Q: What is the target?

A: It is bacterial TsaB, the dimerization subunit of the tRNA threonylcarbamoyltransferase complex. The site is a mostly helical surface with neighboring loops. All structures and binding effects here are computed, with no experimental measurements behind them.

Q: The target sequence is: MTILALEFSSGQRSVAVANGNSVLSEAVETGGRNTAAFGMIERVLAEAKIEREQIDAIAVGLGPGSYTGIRSAIAIAQGWQLARKIKLLGVSSAEAIAAQAQSEKIFGDVNVVVDAQRGEIYLARYEISEEAVKEIGPLRIANPLDCGDMSPLSKRGHVRALQNIFIGPEATKWFPAGKVIFPRAAAVARLAAGRSDFISSEKLEPIYLRETSFVKAVRPKTAI

The starting 90-residue minibinder is: SDKERKKQEKILEKLLDQLEDALEKYEKGDEKQEEEIEELVQKIFALMLAIRYTNEELKERFKRLLRRVRRVIDDDDLIDEVEYVLDMLA

The predicted pose of the binder on its target:
Amino acid sequence: MTILALEFSSGQRSVAVANGNSVLSEAVETGGRNTAAFGMIERVLAEAKIEREQIDAIAVGLGPGSYTGIRSAIAIAQGWQLARKIKLLGVSSAEAIAAQAQSEKIFGDVNVVVDAQRGEIYLARYEISEEAVKEIGPLRIANPLDCGDMSPLSKRGHVRALQNIFIGPEATKWFPAGKVIFPRAAAVARLAAGRSDFISSEKLEPIYLRETSFVKAVRPKTAI
Amino acid sequence: SDKERKKQEKILEKLLDQLEDALEKYEKGDEKQEEEIEELVQKIFALMLAIRYTNEELKERFKRLLRRVRRVIDDDDLIDEVEYVLDMLA
């Protein structure tokens, strides 16, 4: 199955094309004031020698992250599906950050953090090993002041196999000892490779976790 | 294949109608249309990229609408996107 992956949720945008578990090409660009998305798509297809007709599925990093970037990737995926019979997958950008950390050989328990506005962060916890990325704390909104910088040294040399580091596109903004790790389209493609939970175009939506005091009927989404 | 191409052209024409409608609303002061305009530009170009499109009449219509977007939108990022798409369609 040939997958085109789009990851635009951070200040580092990327596109990848993969066949099964094999990432054939990835393009990465920073400084997101321009529309490099289509240039990256053309580049990865050319480098991989994949014709646009060969794309079977598009996988999109759904956030958390840049709302504008995520909506851009969704619009591209939706437009492609209108032209061709392709499958769509949504991938957590938090999971993609953890998978990118895995590829960089960052192992142990990690805290993935992303700007949630209003002085808050999205926080998700993962146990990362060479074999797997396992969610151990679900994505939630948190106050970075409540999280602290949990150094292994605070346990007086007791490392209970805990490595409580903070990772993410802007991790050092709140956690000076954190590591800057971006979600990457190659990681999105690898996470998508074994999945079959394809979704309809209208269910491809950015991830939001804002507190509400009511349960309301979901607003109808205009069909495309 | 000819039948499939005609279906794709109908979809493209419908999206171009939506873009024109969103532009008309924006020009009348509905600033909320800016997000819709950007999404439609991206969706239309992704569709055209996916079909290796050669219908010159619809392509020229899209280019005309993109020039209208460039004239009326003050968002530098959207203007840069429109200019990139116009270059790719040249």
């Amino acid at each position: 199955m040939t997958i085109l992956a789009l990851e635009f949720s951070s200040g580092q945008r990327s596109v990848a094309v993969a066949n099964g578990n094999s990432v054939l090409s990835e393009a990465v660009e920073t400084g997101g004031r321009n529309t490099a998305a289509f240039g990256m798509i053309e580049r990865v297809l050319a480098e991989a020698k994949i014709e646009r007709e060969q794309i079977d599925a598009i996988a999109v990093g759904l956030g958390p992250g840049s709302y504008t970037g995520i909506r851009s990737a969704i619009a591209i995926a939706q437009g492609w599906q209108l032209a061709r019979k392709i499958k769509l997958l949504g991938v957590s950008s938090a999971e993609a950050i953890a998978a990118q950390a895995q590829s960089e050989k960052i192992f142990g328990d990690v805290n993935v953090v992303v700007d949630a506005q209003r002085g808050e962060i999205y926080l998700a916890r993962y146990e990362i090993s060479e074999e797997a990325v396992k969610e151990i704390g679900p994505l939630r909104i948190a106050n970075p002041l409540d999280c602290g910088d949990m150094s292994p040294l605070s346990k007086r040399g007791h490392v209970r196999a805990l490595q409580n580091i903070f990772i993410g596109p802007e991790a050092t903004k709140w956690f000076p000892a954190g590591k800057v790790i971006f979600p990457r389209a190659a990681a999105v493609a690898r996470l998508a490779a074994g999945r079959s939970d394809f979704i309809s175009s209208e269910k491809l939506e950015p991830i939001y976790l804002r507190e509400t005091s009511f349960v309301k009927a979901v607003r109808p989404k205009t069909a495309i | 294949s000819d039948k499939e191409r005609k279906k794709q052209e109908k979809i493209l024409e419908k999206l171009l109608d939506q873009l024109e409608d969103a532009l008309e609303k924006y020009e009348k002061g509905d600033e909320k249309q800016e997000e819709e305009i950007e999404e439609l530009v991206q969706k239309i170009f992704a569709l055209m990229l996916a079909i290796r499109y050669t219908n010159e009449e619809l392509k020229e219509r899209f280019k005309r609408l993109l020039r209208r977007v460039r004239r009326v939108i003050d968002d530098d990022d959207l203007i840069d996107e429109v200019e990139y798409v116009l270059d790719m369609l040249a």

How do they meet?

A: The binder's second helix lies against target Phe38 and the stretch from Arg71 to Arg84. Its first and fourth helices add contacts on the flanks. Each candidate is compared with the parent sequence, the best design so far.

Q: What does Ile51→Met + Arg52→Lys do? Binder Ile51 rests on target Ala83, and binder Arg52, in a loop, forms salt bridges with target Glu51 and Glu53.

A: Predicted binding is essentially unchanged, so the parent stays. Both new side chains only graze the target, suggesting that the original contacts are dispensable.

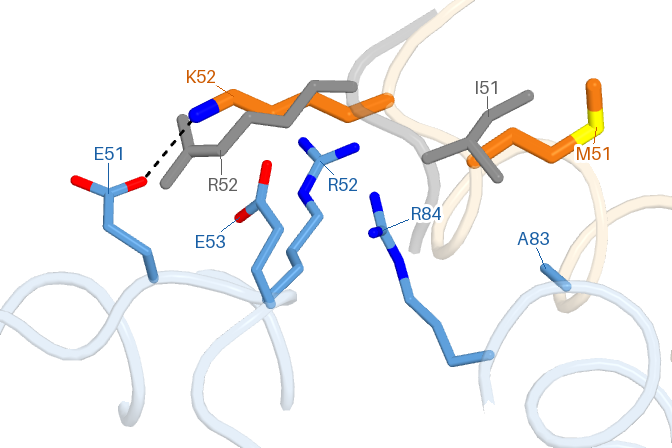
Ile51→Met + Arg52→Lys near target Glu51, Glu53 and Ala83, with old side chains gray, new ones orange and target residues blue. Throughout, dashed lines are the polar contacts of just the one model drawn; some don't hold up in repeat predictions, and the text doesn't count them.

Q: What about Glu81→Ser in the fourth helix, where the glutamate brushes target Thr35?

A: The calculation has no preference. Serine is similarly marginal, skimming target Asn34 and Thr35.

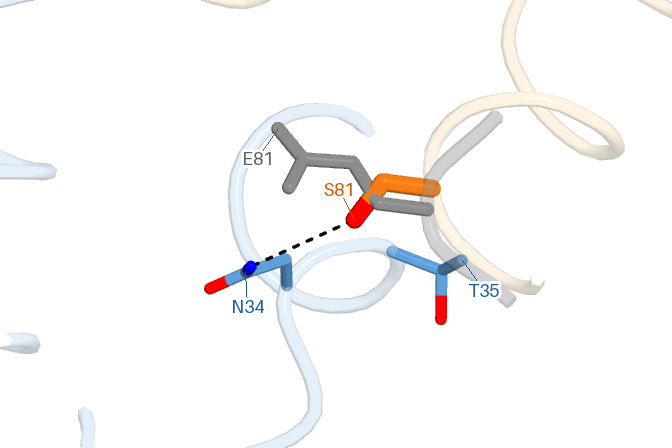
Glu81→Ser beside target Asn34 and Thr35.

Q: And Glu35→Lys + Lys43→His in the second helix? Glu35 grazes target Tyr67 and Arg71, while Lys43 hydrogen-bonds to target Gln78 and lies against Gly79 and Leu82.

A: The pair is predicted to impair binding severely. Lys35 has no lasting contact. His43 keeps the hydrogen bond but packs against target Ala75 and Ile224 instead. Lost packing or a positive charge near Arg71 could be responsible, but the mutations' effects cannot be separated.

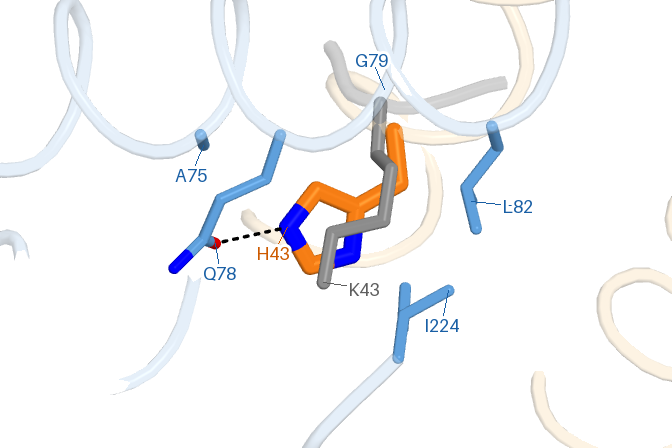
Lys43→His among target Ala75, Gln78, Gly79, Leu82 and Ile224.

Q: How does Ala50→Lys fare? This second-helix alanine sits against target Trp80 and Arg84.

A: It is strongly disfavored by the calculation. Lysine keeps those neighbors and adds target Ala83, but it brings a positive charge close to Arg84, probably causing repulsion.

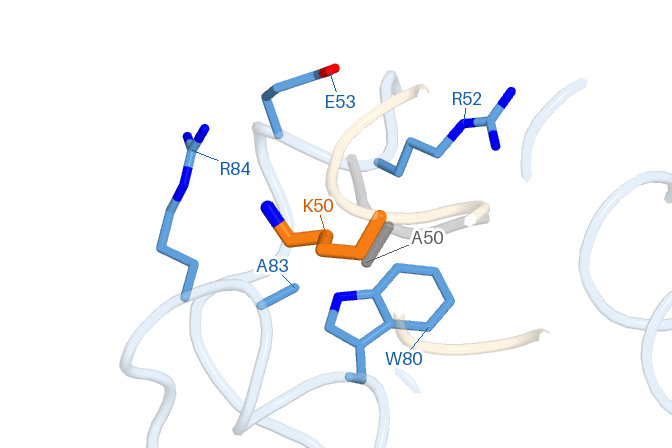
Ala50→Lys near target Trp80, Ala83 and Arg84.

Q: What if Lys43→Arg changes the residue lying along target Gln78, Gly79 and Leu82?

A: Binding is predicted to stay about the same. Arginine, also long and positive, reproduces both the packing and the hydrogen bond to Gln78.

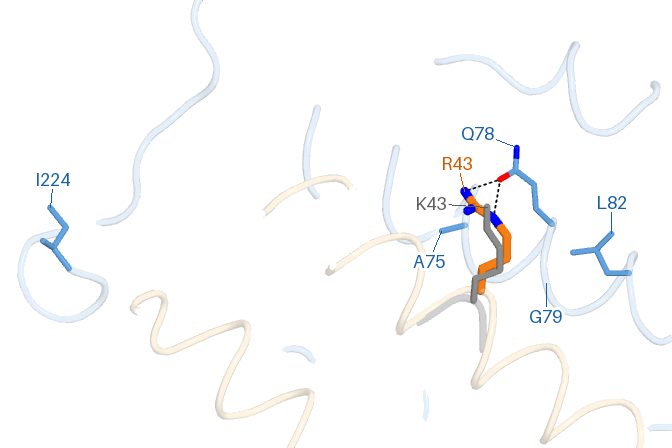
Lys43→Arg beside target Gln78, Gly79 and Leu82.

Q: Consider Asp76→Glu + Glu81→Arg in the fourth helix. The old residues lightly touch target Arg33 and Thr35, respectively.

A: This candidate is predicted to impair binding. Glu76 gains a salt bridge and a backbone hydrogen bond with Arg33, while Arg81 just reaches target Thr68. These contacts do not explain the loss, and neither mutation can be singled out.

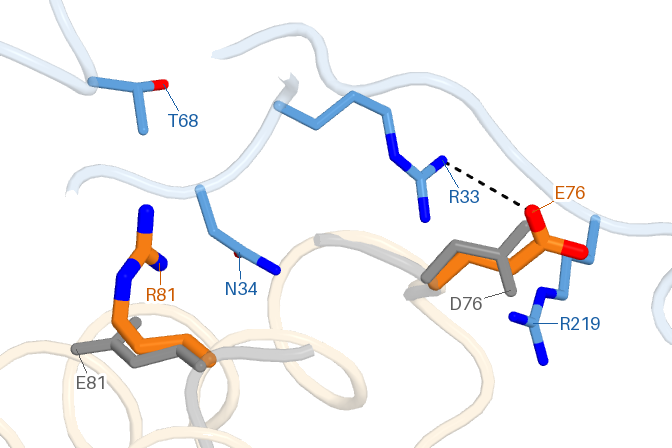
Asp76→Glu + Glu81→Arg near target Arg33 and Thr68, with the old binder laid onto the new pose.

Q: What happens with Lys43→Met, at the position that hydrogen-bonds to target Gln78?

A: The prediction hardly moves. Methionine loses that bond but still packs against target Gln78, Gly79 and Leu82, and reaches Pro220. A long, flexible side chain seems to matter more here than charge.

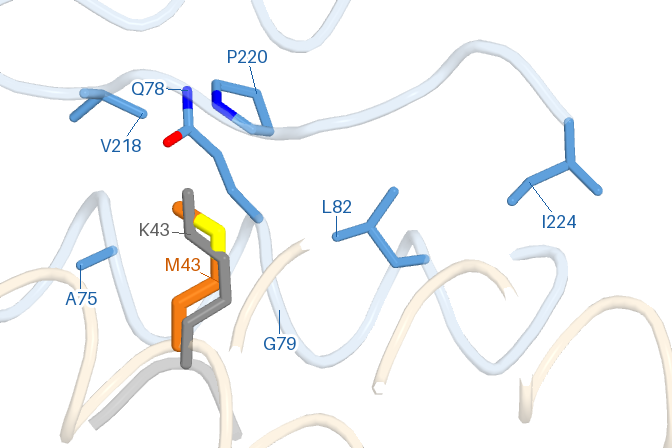
Lys43→Met among target Gln78, Gly79, Leu82 and Pro220.

Q: And Gln42→Leu + Glu83→Asp? Gln42, in the second helix, packs against and hydrogen-bonds to target Ser72. Glu83, in the fourth, has no persistent target contact.

A: This pair is predicted to improve binding and becomes the parent sequence. Leu42 nestles against target Phe38, Ser72 and Ala75, and binder Tyr84 and Val85 gain packing on target Gly39 and Phe38, respectively. Asp83 remains out of contact. Leucine's fit to a largely nonpolar patch is the likely reason, although neither mutation is assessed alone.

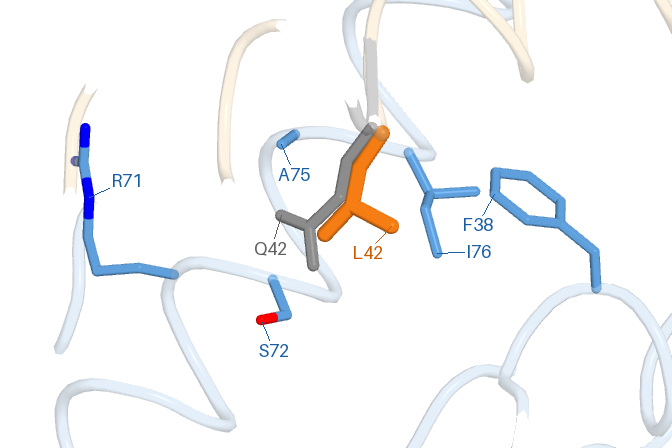
Gln42→Leu among target Phe38, Ser72 and Ala75.

Q: What does Glu35→Gln do, given the glutamate's faint contact with target Tyr67 and Arg71?

A: It is neutral in the calculation. Glutamine skims target Thr68 and Arg71, so the negative charge appears unnecessary.

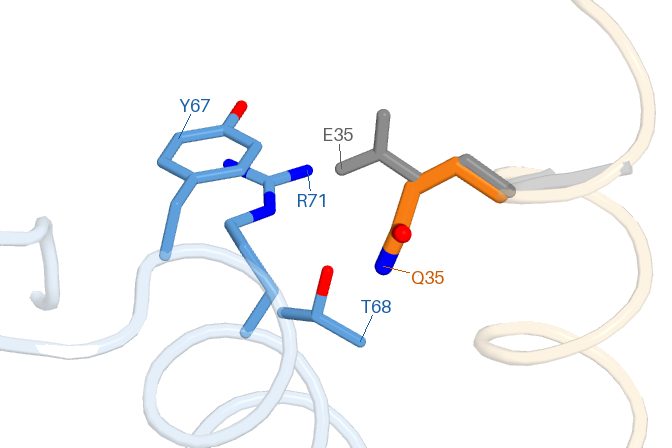
Glu35→Gln near target Tyr67, Thr68 and Arg71.

Q: How about Ala50→Leu, against target Trp80 and Arg84?

A: Predicted binding holds level. Leucine adds packing on target Arg52 and Ala83, but binder Leu49 loses its backbone hydrogen bond to target Arg52, and binder Arg52 loses its salt bridge to target Glu51. The changes may cancel. Since leucine is tolerated, lysine's problem here is probably charge more than size.

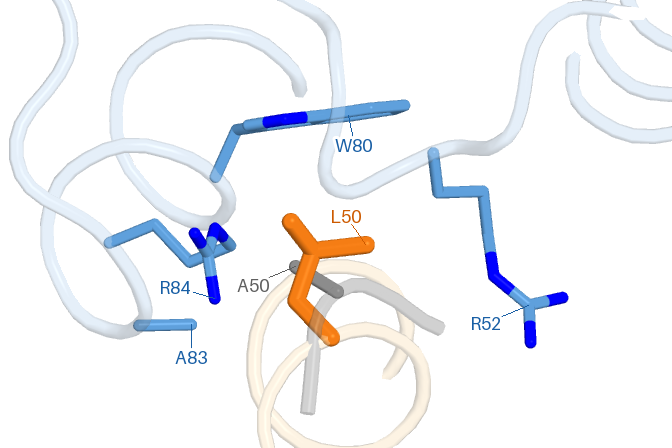
Ala50→Leu among target Arg52, Trp80, Ala83 and Arg84.

Q: What comes of Phe45→Gln + Ala46→Lys in the second helix? Both old residues contact target Phe38, and Ala46 also meets Ile76 and Gly79.

A: The calculation disfavors this heavily and cannot place the binder reliably, so new contacts are unknown. Removing an aromatic partner for Phe38 could hurt, as could forcing a long, charged side chain into alanine's nonpolar niche.

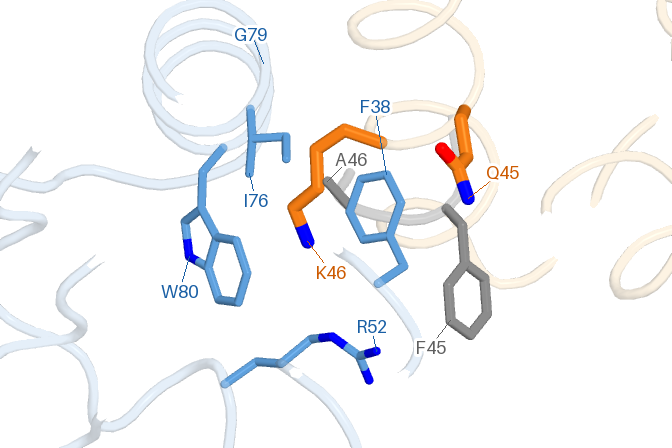
Phe45→Gln + Ala46→Lys near target Phe38, Ile76 and Gly79.

Q: In the first helix, Gln8 hydrogen-bonds to the backbone of target Ala83. What about Gln8→Leu?

A: No appreciable change in binding is predicted. Leucine cannot make that bond and only brushes target Leu82 and Ala83, implying that the bond contributes little.

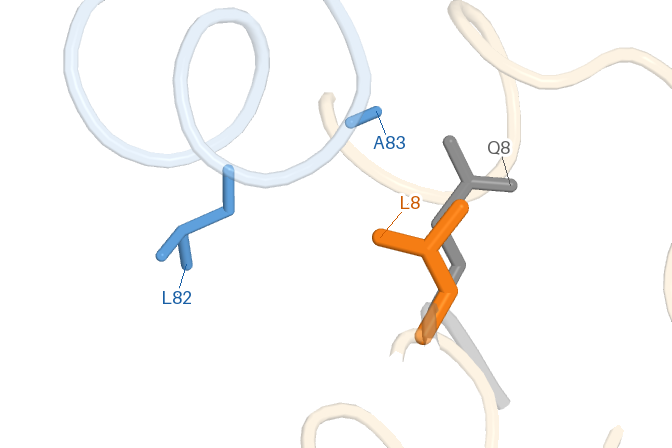
Gln8→Leu beside target Leu82 and Ala83.

Q: And Asp80→Thr? In the parent, this fourth-helix aspartate forms a salt bridge with target Arg33.

A: It is favored by the calculation and is carried into the parent sequence. Threonine gives up the salt bridge and packs against target Asn34 and Ala36. Its uncharged, methyl-bearing side chain may fit this loop more closely, while an exposed ion pair often gains little in competition with water.

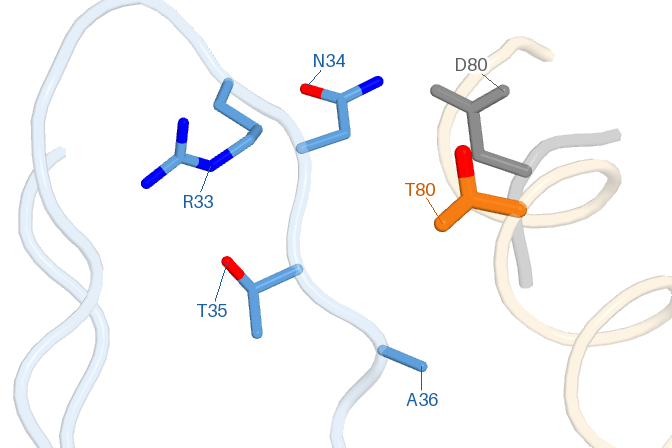
Asp80→Thr beside target Arg33, Asn34 and Ala36.

Q: What about nearby Asp77→Ala? The aspartate pairs with target Arg33 in the starting design but has no stable contact in the current parent.

A: The calculation rates it level with the parent. Alanine scarcely reaches target Asn34, so little seems gained or lost.

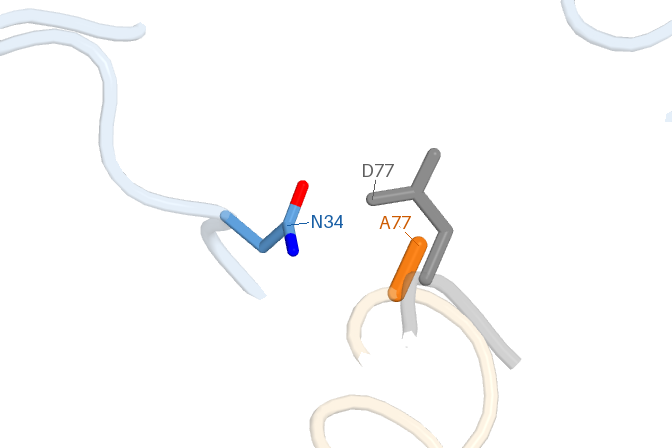
Asp77→Ala near target Asn34.

Q: How does Glu35→Gln behave in this parent, where the glutamate still grazes target Tyr67 and Arg71?

A: Again, predicted binding is about the same. Glutamine remains at the fringe, by target Thr68 and Arg71.

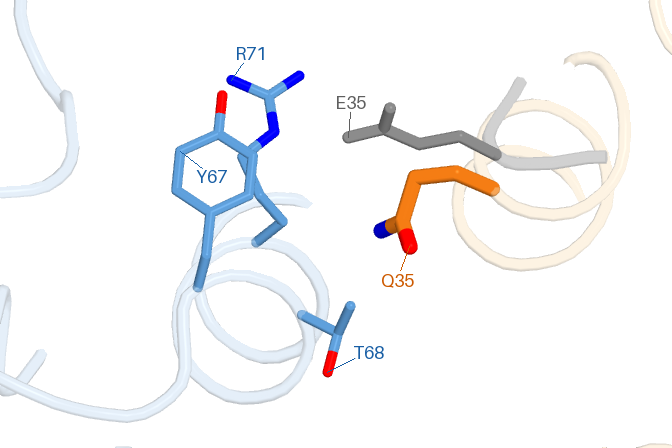
Glu35→Gln beside target Tyr67, Thr68 and Arg71.

Q: And Asp77→Ala + Met88→Arg? Asp77 makes no lasting contact, and Met88, also in the fourth helix, brushes target Glu42.

A: Together they are neutral in the prediction. Ala77 stays clear of the target. Arg88 forms a salt bridge with Glu42 but also approaches target Arg52, so repulsion may offset the attraction.

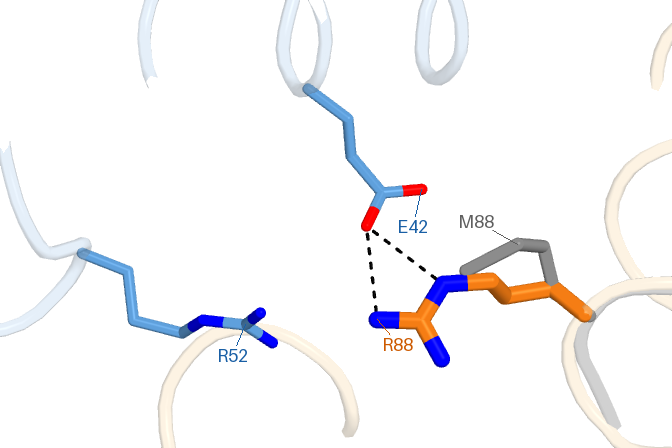
Met88→Arg from the paired mutation, near target Glu42 and Arg52.

Q: What does Met88→Arg do alone, starting from that light contact with target Glu42?

A: It leaves predicted binding much as it is. The same salt bridge and the same like-charge neighbor appear, consistent with a trade-off.

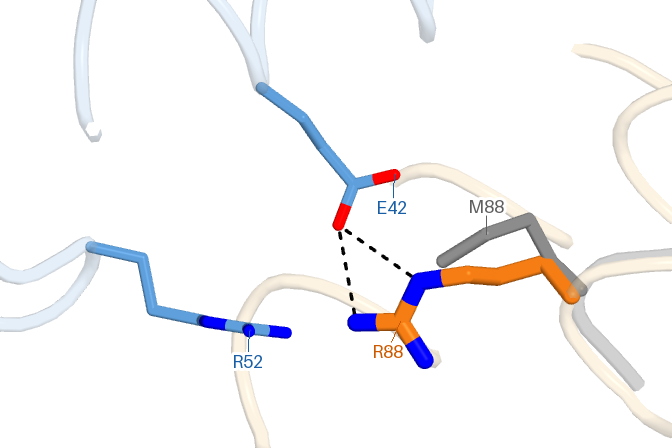
Met88→Arg alone, near target Glu42 and Arg52.

Q: What about Phe45→Tyr, where the ring packs against target Phe38?

A: The calculation treats the two about equally, and the parent stays. Tyrosine preserves the ring contact, and its hydroxyl finds no evident partner.

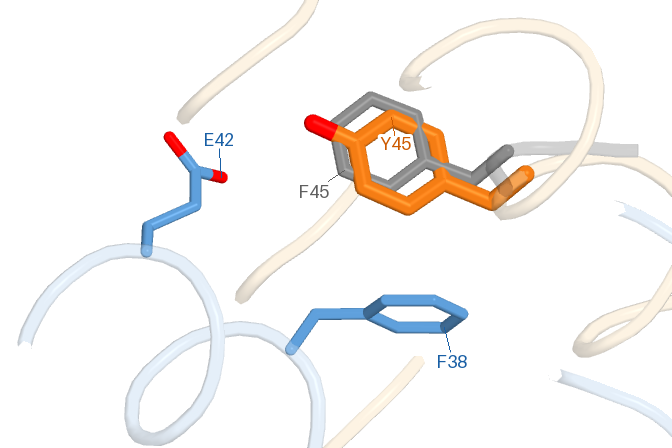
Phe45→Tyr near target Phe38 and Glu42.

Q: Which design comes out best overall?

A: The one carrying Gln42→Leu + Asp80→Thr + Glu83→Asp. It is predicted to improve binding over the start, with a confidently modelled interface. Binder Glu81 now also hydrogen-bonds to the backbone of target Ala37 and Phe38.

Its sequence is: SDKERKKQEKILEKLLDQLEDALEKYEKGDEKQEEEIEELVLKIFALMLAIRYTNEELKERFKRLLRRVRRVIDDDDLITEVDYVLDMLA

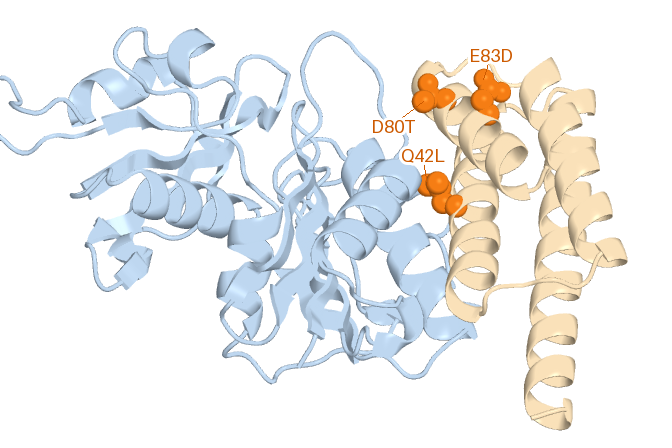
The final complex, with the target pale blue, the binder pale orange and side chains that differ from the start as orange spheres.

Q: What does this target want from a binder?

A: The predictions favor nonpolar packing around target Phe38 and the helix bearing Ile76 and Gly79. On the binder, that means Leu42, an aromatic ring at 45 and small Ala46, supported by Leu49 and Tyr84, though the evidence for Leu42 and Ala46 comes from paired mutations. Position 43 accepts long, flexible lysine, arginine or methionine. Position 50 accepts alanine or leucine, and position 80 favors threonine over aspartate against the target's Asn34–Ala36 loop.

The calculations argue against lysine at 50, beside target Arg84, and against Phe45→Gln + Ala46→Lys, Glu35→Lys + Lys43→His and Asp76→Glu + Glu81→Arg. Adding salt bridges at the rim brings no predicted gain in these candidates, whereas both favored steps trade a polar interaction for more packing.